The target is a dinitrogenase iron-molybdenum cofactor biosynthesis domain-containing protein from Ancylomarina, possibly just one domain of it. The binder, a nanobody, sits on a patch of strands with neighbouring helices and loops. All structures and binding effects here come from computation, not experiment.

Target sequence: MIAAIPVMSDTNEAQLSSKFARSPYFVLVDKSKKVYRFVKNPFANDEKGVGPKILTLLCQDNGVDAFIAFELGLKLQQLAKAKGLQFIILNENKKQLSDILKLMGID

Starting nanobody: QVQLQESGGGLVQAGGSLRLSCAASGSISDIGAMGWYRQAPGKQRELVAVIDGDLELHADSVKGRFTISRDNAKNTVYLQMDSLRPEDTAVYYCNAQDYGEDFEFYWGQGTQVTVSS

Here is the predicted structure of the unmutated complex.
């Protein structure tokens, strides 16, 4: 299982982005291998059609099958559900990437 | 509308175990993740554990002691709570995430867990 997490920067101290599809970066977490890497979002500033482009980038190109975020736009939720993606929306204030990694059991 | 009904709370000695259950009913076709939050007196509500498929999140404070599980056929989430400590004393709230037309968090009324030393 590979989860995508939207983040504001490419560091371990990164804050989670309040937006998913227009996040500047994603962290891709391989839970079975307990490793993660950063991916820059080339579509963050596109005028439209960002949701499908993000799904292609994360799911088809990088094998993502789960999302963890503060929000997921309604159209993207519908597309993700149709693809059988797993996702958890956090009902909390600000969190750093390190906080989410701990919730996943990754140090 | 989704209704959540918790059960299984109570009073237990430190080191003991409890199993919480929460059944979802109503308009449940769009329910995604389900889980548990808790709130101790004078503290903010905090995530305990949440599950969607094989994606699981656990608070660091309960890691190795609490186990979340879900029976999708019954639309029921469980929290097995082992090696209980007095600091686990809180009201435990069931949570369900509805991915319908408007995103909604649904909450149960809560079940009290009290762990005596």
């Amino acid at each position: 299982m590979i989860a995508a997490i939207p983040v504001m920067s490419d560091t371990n101290e990164a804050q989670l982005s309040s937006k998913f599809a227009r996040s500047p970066y994603f962290v891709l977490v391989d839970k079975s291998k307990k490793v993660y890497r950063f991916v820059k979002n080339p579509f963050a500033n596109d005028e439209k059609g960002v949701g499908p482009k993000i799904l292609t980038l994360l799911c088809q190109d990088n094998g993502v099958d789960a999302f963890i975020a503060f929000e997921l736009g309604l159209k993207l939720q519908q597309l993700a559900k149709a693809k059988g993606l797993q996702f958890i929306i956090l009902n909390e204030n600000k969190k750093q990437l390190s906080d989410i990694l701990k919730l996943m059991g990754i140090d | 509308q989704v209704q959540l009904q918790e059960s299984g709370g109570g009073l237990v000695q430190a080191g003991g175990s409890l199993r919480l259950s929460c059944a979802a009913s109503g308009s449940i076709s769009d329910i995604g993740a389900m889980g548990w939050y808790r709130q101790a007196p004078g503290k903010q509500r905090e995530l305990v554990a949440v599950i969607d498929g094989d994606l699981e999140l656990h608070a660091d404070s309960v890691k190795g002691r609490f186990t979340i599980s879900r029976d999708n056929a019954k639309n029921t989430v469980y929290l097995q709570m082992d090696s209980l400590r007095p600091e686990d004393t809180a009201v435990y709230y069931c949570n369900a995430q509805d991915y319908g037309e408007d995103f909604e968090f649904y909450w149960g009324q809560g079940t009290q867990v009290t762990v005596s030393s």

Numbering is sequential along each chain, not by an antibody scheme. Each step makes substitutions in the parent sequence, the best nanobody so far, and is judged against it.

Problem 1. In CDR2, L57 packs against target I68, I88, L103 and M104, while CDR3's E101 grazes target L74. What does L57M+E101F do?

Solution. The variant ranks far lower. M57 keeps the same partners and F101 only brushes target L74 and Q78, so the contacts do not explain the drop.

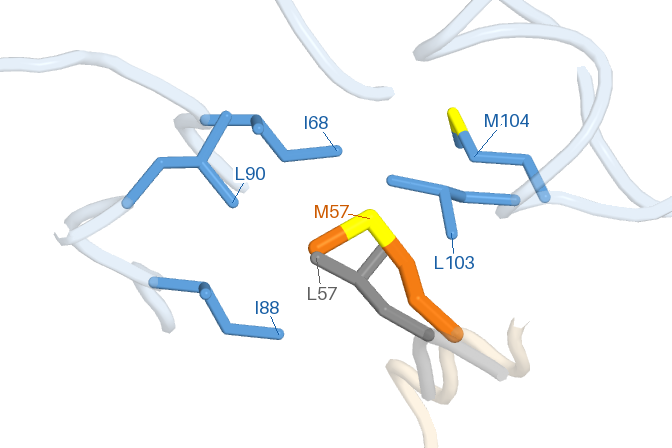
L57M with target I68, I88, L103 and M104; close-ups show the old side chain gray, the new one orange and the target blue. Here and below, any dashes link polar atoms that lie close in one sampled model; the text counts only contacts that most of the models share.

Problem 2. CDR2's G53 hardly reaches target Q86, whereas L55 nestles among target M1, I68, Q86, F87 and I88. How does G53M+L55R fare?

Solution. It underperforms badly in silico, and no reliable binding pose emerges. A charge in L55's largely hydrophobic niche is a plausible cause, though G53M may contribute.

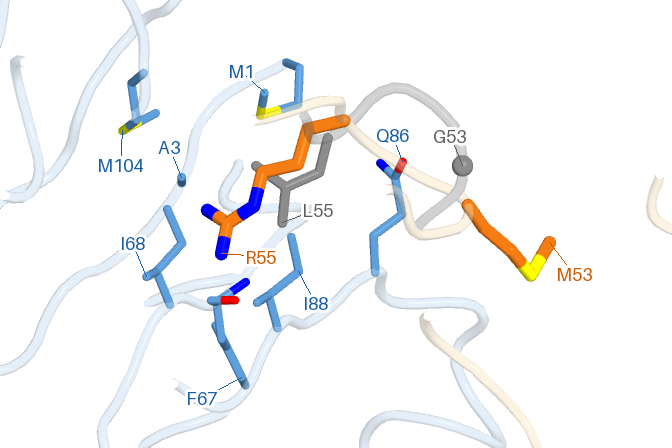
G53M+L55R laid onto the parent's pose, with target M1, I68, Q86 and I88.

Problem 3. In CDR2, D52 touches target Q86 and hydrogen-bonds to the target's F87 backbone, and H58 pairs backbones with target L103. What follows from D52N+H58K?

Solution. The predicted effect is positive, and the pair enters the parent sequence. Both bonds persist, binder L55 gains target A66, and several contacts with target Q86 disappear. Neutral asparagine may suit a backbone partner better than aspartate, but neither substitution is tested alone.

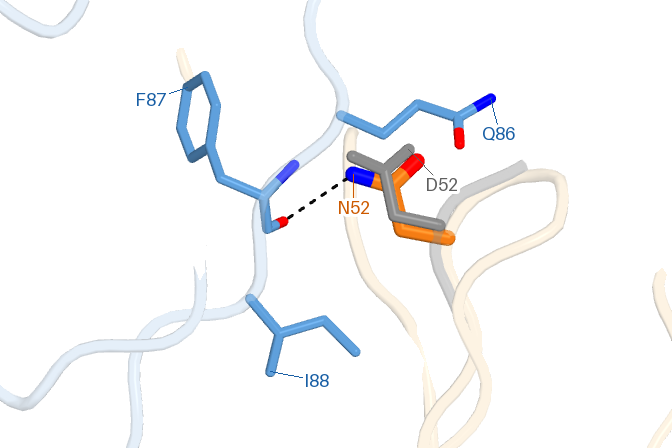
D52N with target Q86, F87 and I88.

Problem 4. L55 now rests on target M1, A66, I68, F87 and I88, and CDR3's F105 on target I89 and N91. What about L55K+F105T?

Solution. This pair ranks much lower, with no trustworthy pose. Lysine, like arginine, probably fits poorly among hydrophobic side chains, although F105T's share is unknown.

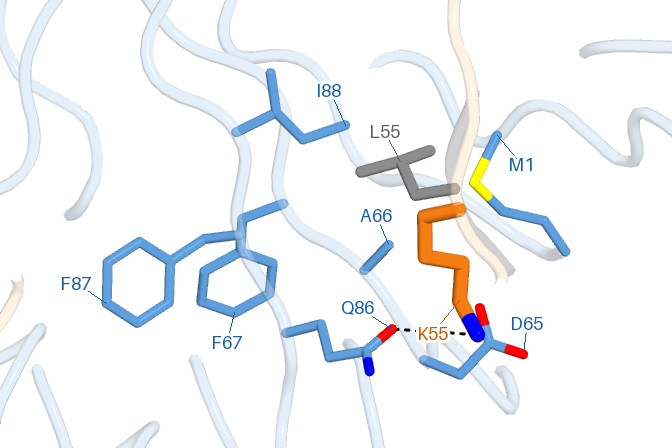
L55K with target M1, A66, F87 and I88.

Problem 5. Starting from those same contacts, what does L55F+F105H do?

Solution. The predicted effect is strongly negative. F55 trades target I68, F87 and I88 for I2, A3 and M104, while H105 bonds to the target's I89 backbone. The ring may be too bulky for leucine's niche, though again two positions change.

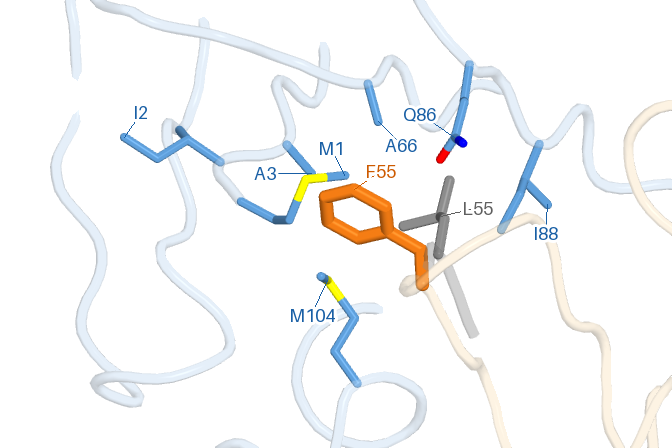
L55F with target M1, I2, A3, A66 and M104.

Problem 6. K58 meets target L103 backbone to backbone. How does K58Y compare?

Solution. It ranks lower. That bond survives, but binder L55 loses target A66 and F87, and binder E56 loses its bond to target K31. The side chain may influence CDR2's position indirectly.

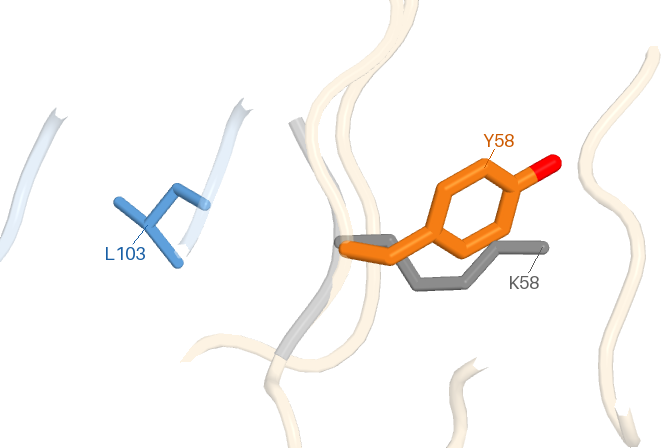
K58Y beside target L103.

Problem 7. CDR3's Y99 lies against target F87, bonds to its backbone, and uses its own backbone to bond to target K81. What happens with Y99L?

Solution. The ranking is essentially unchanged, and the parent sequence stays. L99 keeps the packing and the K81 bond, suggesting that tyrosine's bond to target F87 is dispensable.

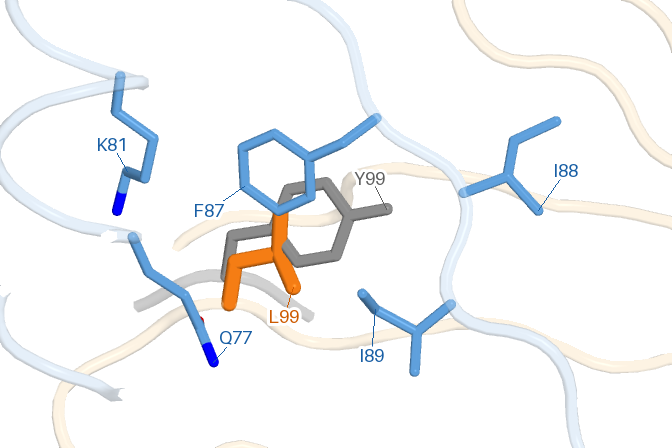
Y99L with target K81 and F87.

Problem 8. F105 covers target I89 and N91. What is the effect of F105Q?

Solution. It outperforms the parent sequence in silico and is carried forward. Q105 hydrogen-bonds to target N91, as does the binder's framework residue Y37. An amide can both donate and accept hydrogen bonds, so it likely suits this polar spot better than a phenyl ring.

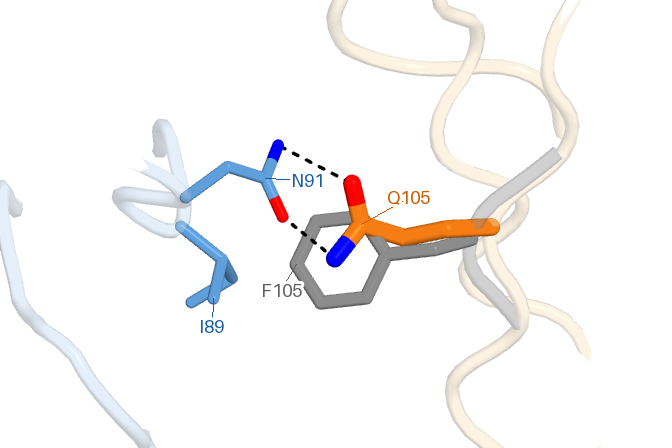
F105Q with target I89 and N91.

Problem 9. CDR2's E56 bonds through its backbone to target K31, and CDR3's Q97 touches target I89 and bonds to its backbone. Where does E56F+Q97Y rank?

Solution. Far lower. F56 keeps its bond and adds packing on target K31, while Y97 touches target I89 without bonding. Losing that bond, or an acid near a lysine, could be responsible.

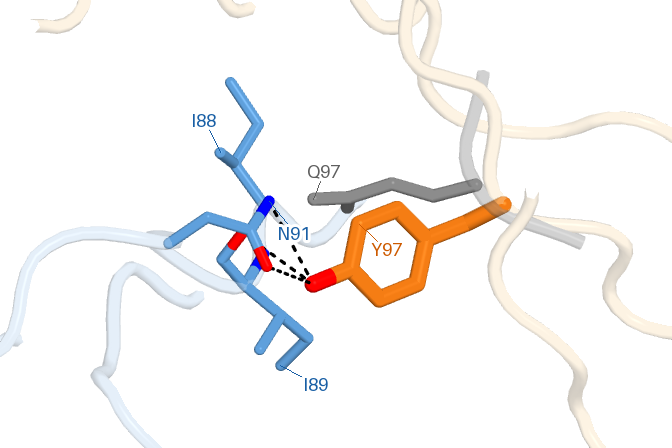
Q97Y with target I88, I89 and N91.

Problem 10. K58 still pairs with the target's L103 backbone. What does K58Y do with Q105 in place?

Solution. It underperforms in silico once more. The backbone bond again holds and binder L55 again loses target A66 and F87, consistent with an indirect effect.

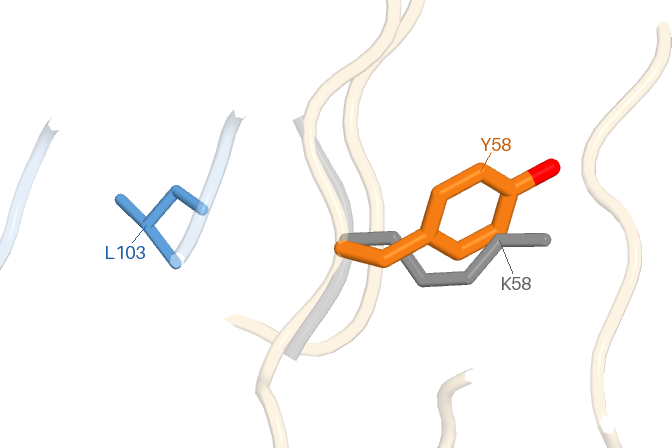
K58Y beside target L103.

Problem 11. G53 only skims target Q86, and CDR3's D102 only skims target L74. What comes of G53D+D102E?

Solution. The predicted effect is negative. Both new residues remain at the fringe, and binder L55 loses target F87. An added charge without a partner might be costly, but the contacts give no clear explanation.

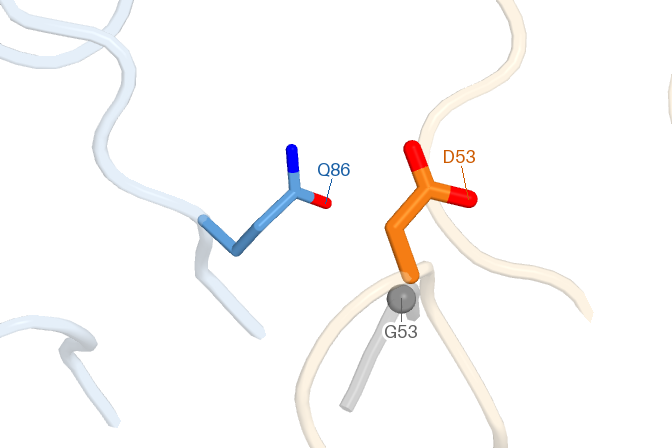
G53D beside target Q86.

Problem 12. G53 makes little contact, while Y99 touches target Q77 and F87 and bonds to target K81 and F87. How does G53I+Y99I perform?

Solution. It ranks higher and becomes the parent sequence. I53 lies against target Q86 and bonds to it through its backbone. I99 keeps the K81 bond and packs against target K81 and F87. These branched side chains may fit more snugly, though the credit cannot be divided.

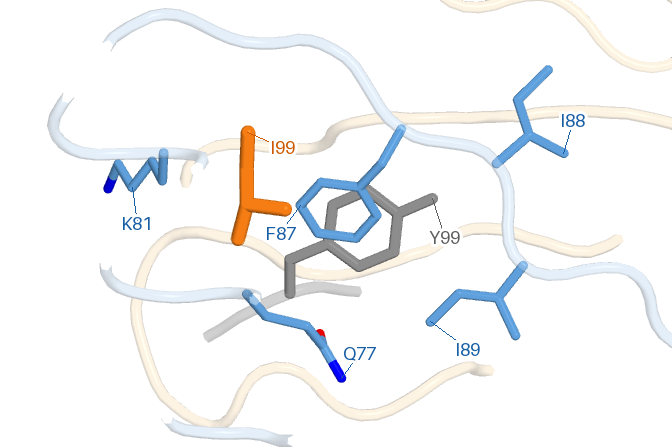
Y99I with target Q77, K81 and F87.

Problem 13. CDR3's F103 now spans target L74, Q77, Q78 and K81 on a helix. What does F103S do?

Solution. The variant underperforms in silico. S103 offers just a hydrogen bond to target Q77, which probably cannot replace the ring's broad coverage.

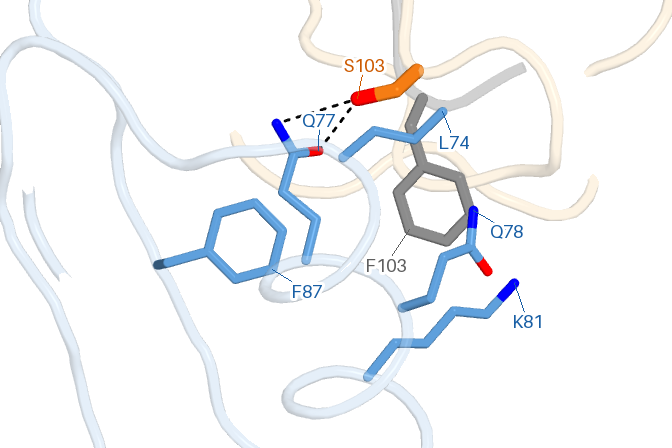
F103S with target L74, Q77, Q78 and K81.

Problem 14. With K58 at target L103 and F103 on that helix, how does K58Y+F103L compare?

Solution. The predicted effect is sharply negative. Y58 keeps its backbone bond, while binder L103 gives up the helix packing for target I89 and a backbone bond to target Q77. Since K58Y alone was unfavorable in earlier parents, both substitutions may contribute.

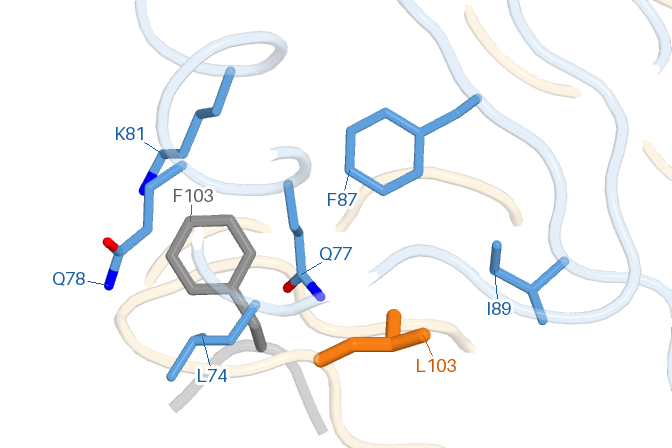
F103L with target L74, Q77, K81 and I89.

Problem 15. I53 packs against and bonds to target Q86, and CDR3's G100 just grazes target K81. What about I53P+G100K?

Solution. It ranks lower. P53 still touches target Q86, but binder positions 53, 54 and 55 all lose their bonds to it, and K100 gains nothing. Proline may distort the turn, or K100 may repel target K81.

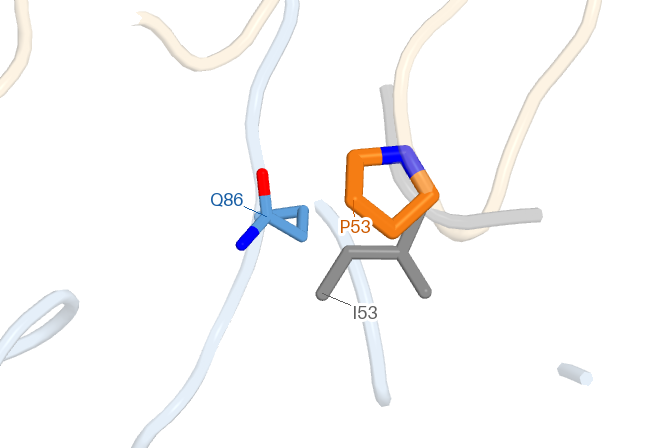
I53P beside target Q86.

Problem 16. Given I53's same contacts with target Q86, what does I53Y do?

Solution. The predicted effect is about neutral, so I53 stays. Y53 keeps the packing without the backbone bond, suggesting that this bond matters little and that a ring fits here.

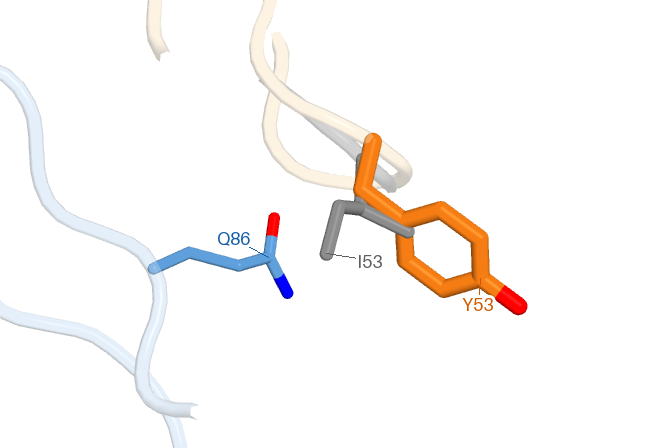
I53Y beside target Q86.

Problem 17. N95, at the base of CDR3, hydrogen-bonds to target N91. What follows from N95D?

Solution. The variant underperforms in silico. D95 makes no lasting target contact, and binder Y37 and L47 lose bonds to target N91 and E92. Aspartate lacks the amide's hydrogen-bond donor and may be repelled by target E92.

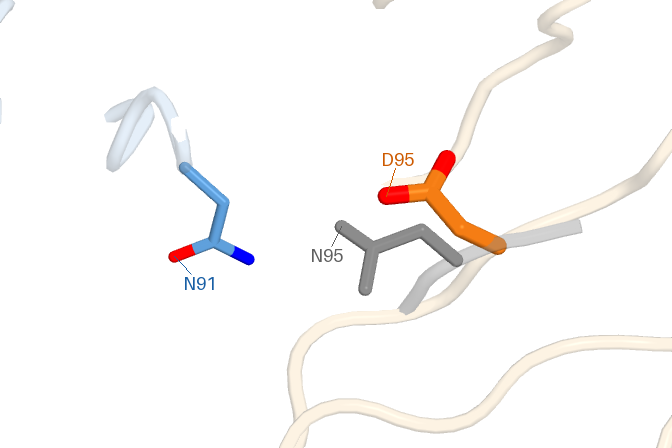
N95D beside target N91.

The best design overall comes from step 12 and carries D52N+G53I+H58K+Y99I+F105Q. It ranks far higher than the start, with a confidently predicted interface.

Final nanobody: QVQLQESGGGLVQAGGSLRLSCAASGSISDIGAMGWYRQAPGKQRELVAVINIDLELKADSVKGRFTISRDNAKNTVYLQMDSLRPEDTAVYYCNAQDIGEDFEQYWGQGTQVTVSS

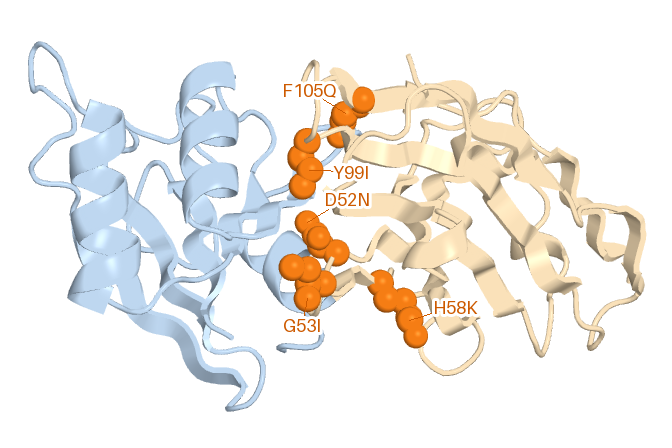
The final complex, target pale blue and binder pale orange, with side chains that differ from the start as orange spheres.

The predictions favor a hydrophobic CDR2 core, with binder V50, L55 and L57 together covering target M1, I68, I88, L103 and M104. Keep both leucines, since every replacement, always part of a pair, ranks far lower. Nearby, they favor N52 against the target's F87 backbone, isoleucine or tyrosine at binder position 53 against target Q86, and lysine over tyrosine at 58.

On the CDR3 side, they favor a hydrophobic residue at 99 against target F87, phenylalanine at 103 across the target helix, and neutral amides at 95 and 105 around target N91, with Q97 retained. Avoid an acid at 95 and a small polar residue at 103. On the weaker evidence of paired substitutions, also avoid a positive charge or a ring at 55, and proline or aspartate at 53.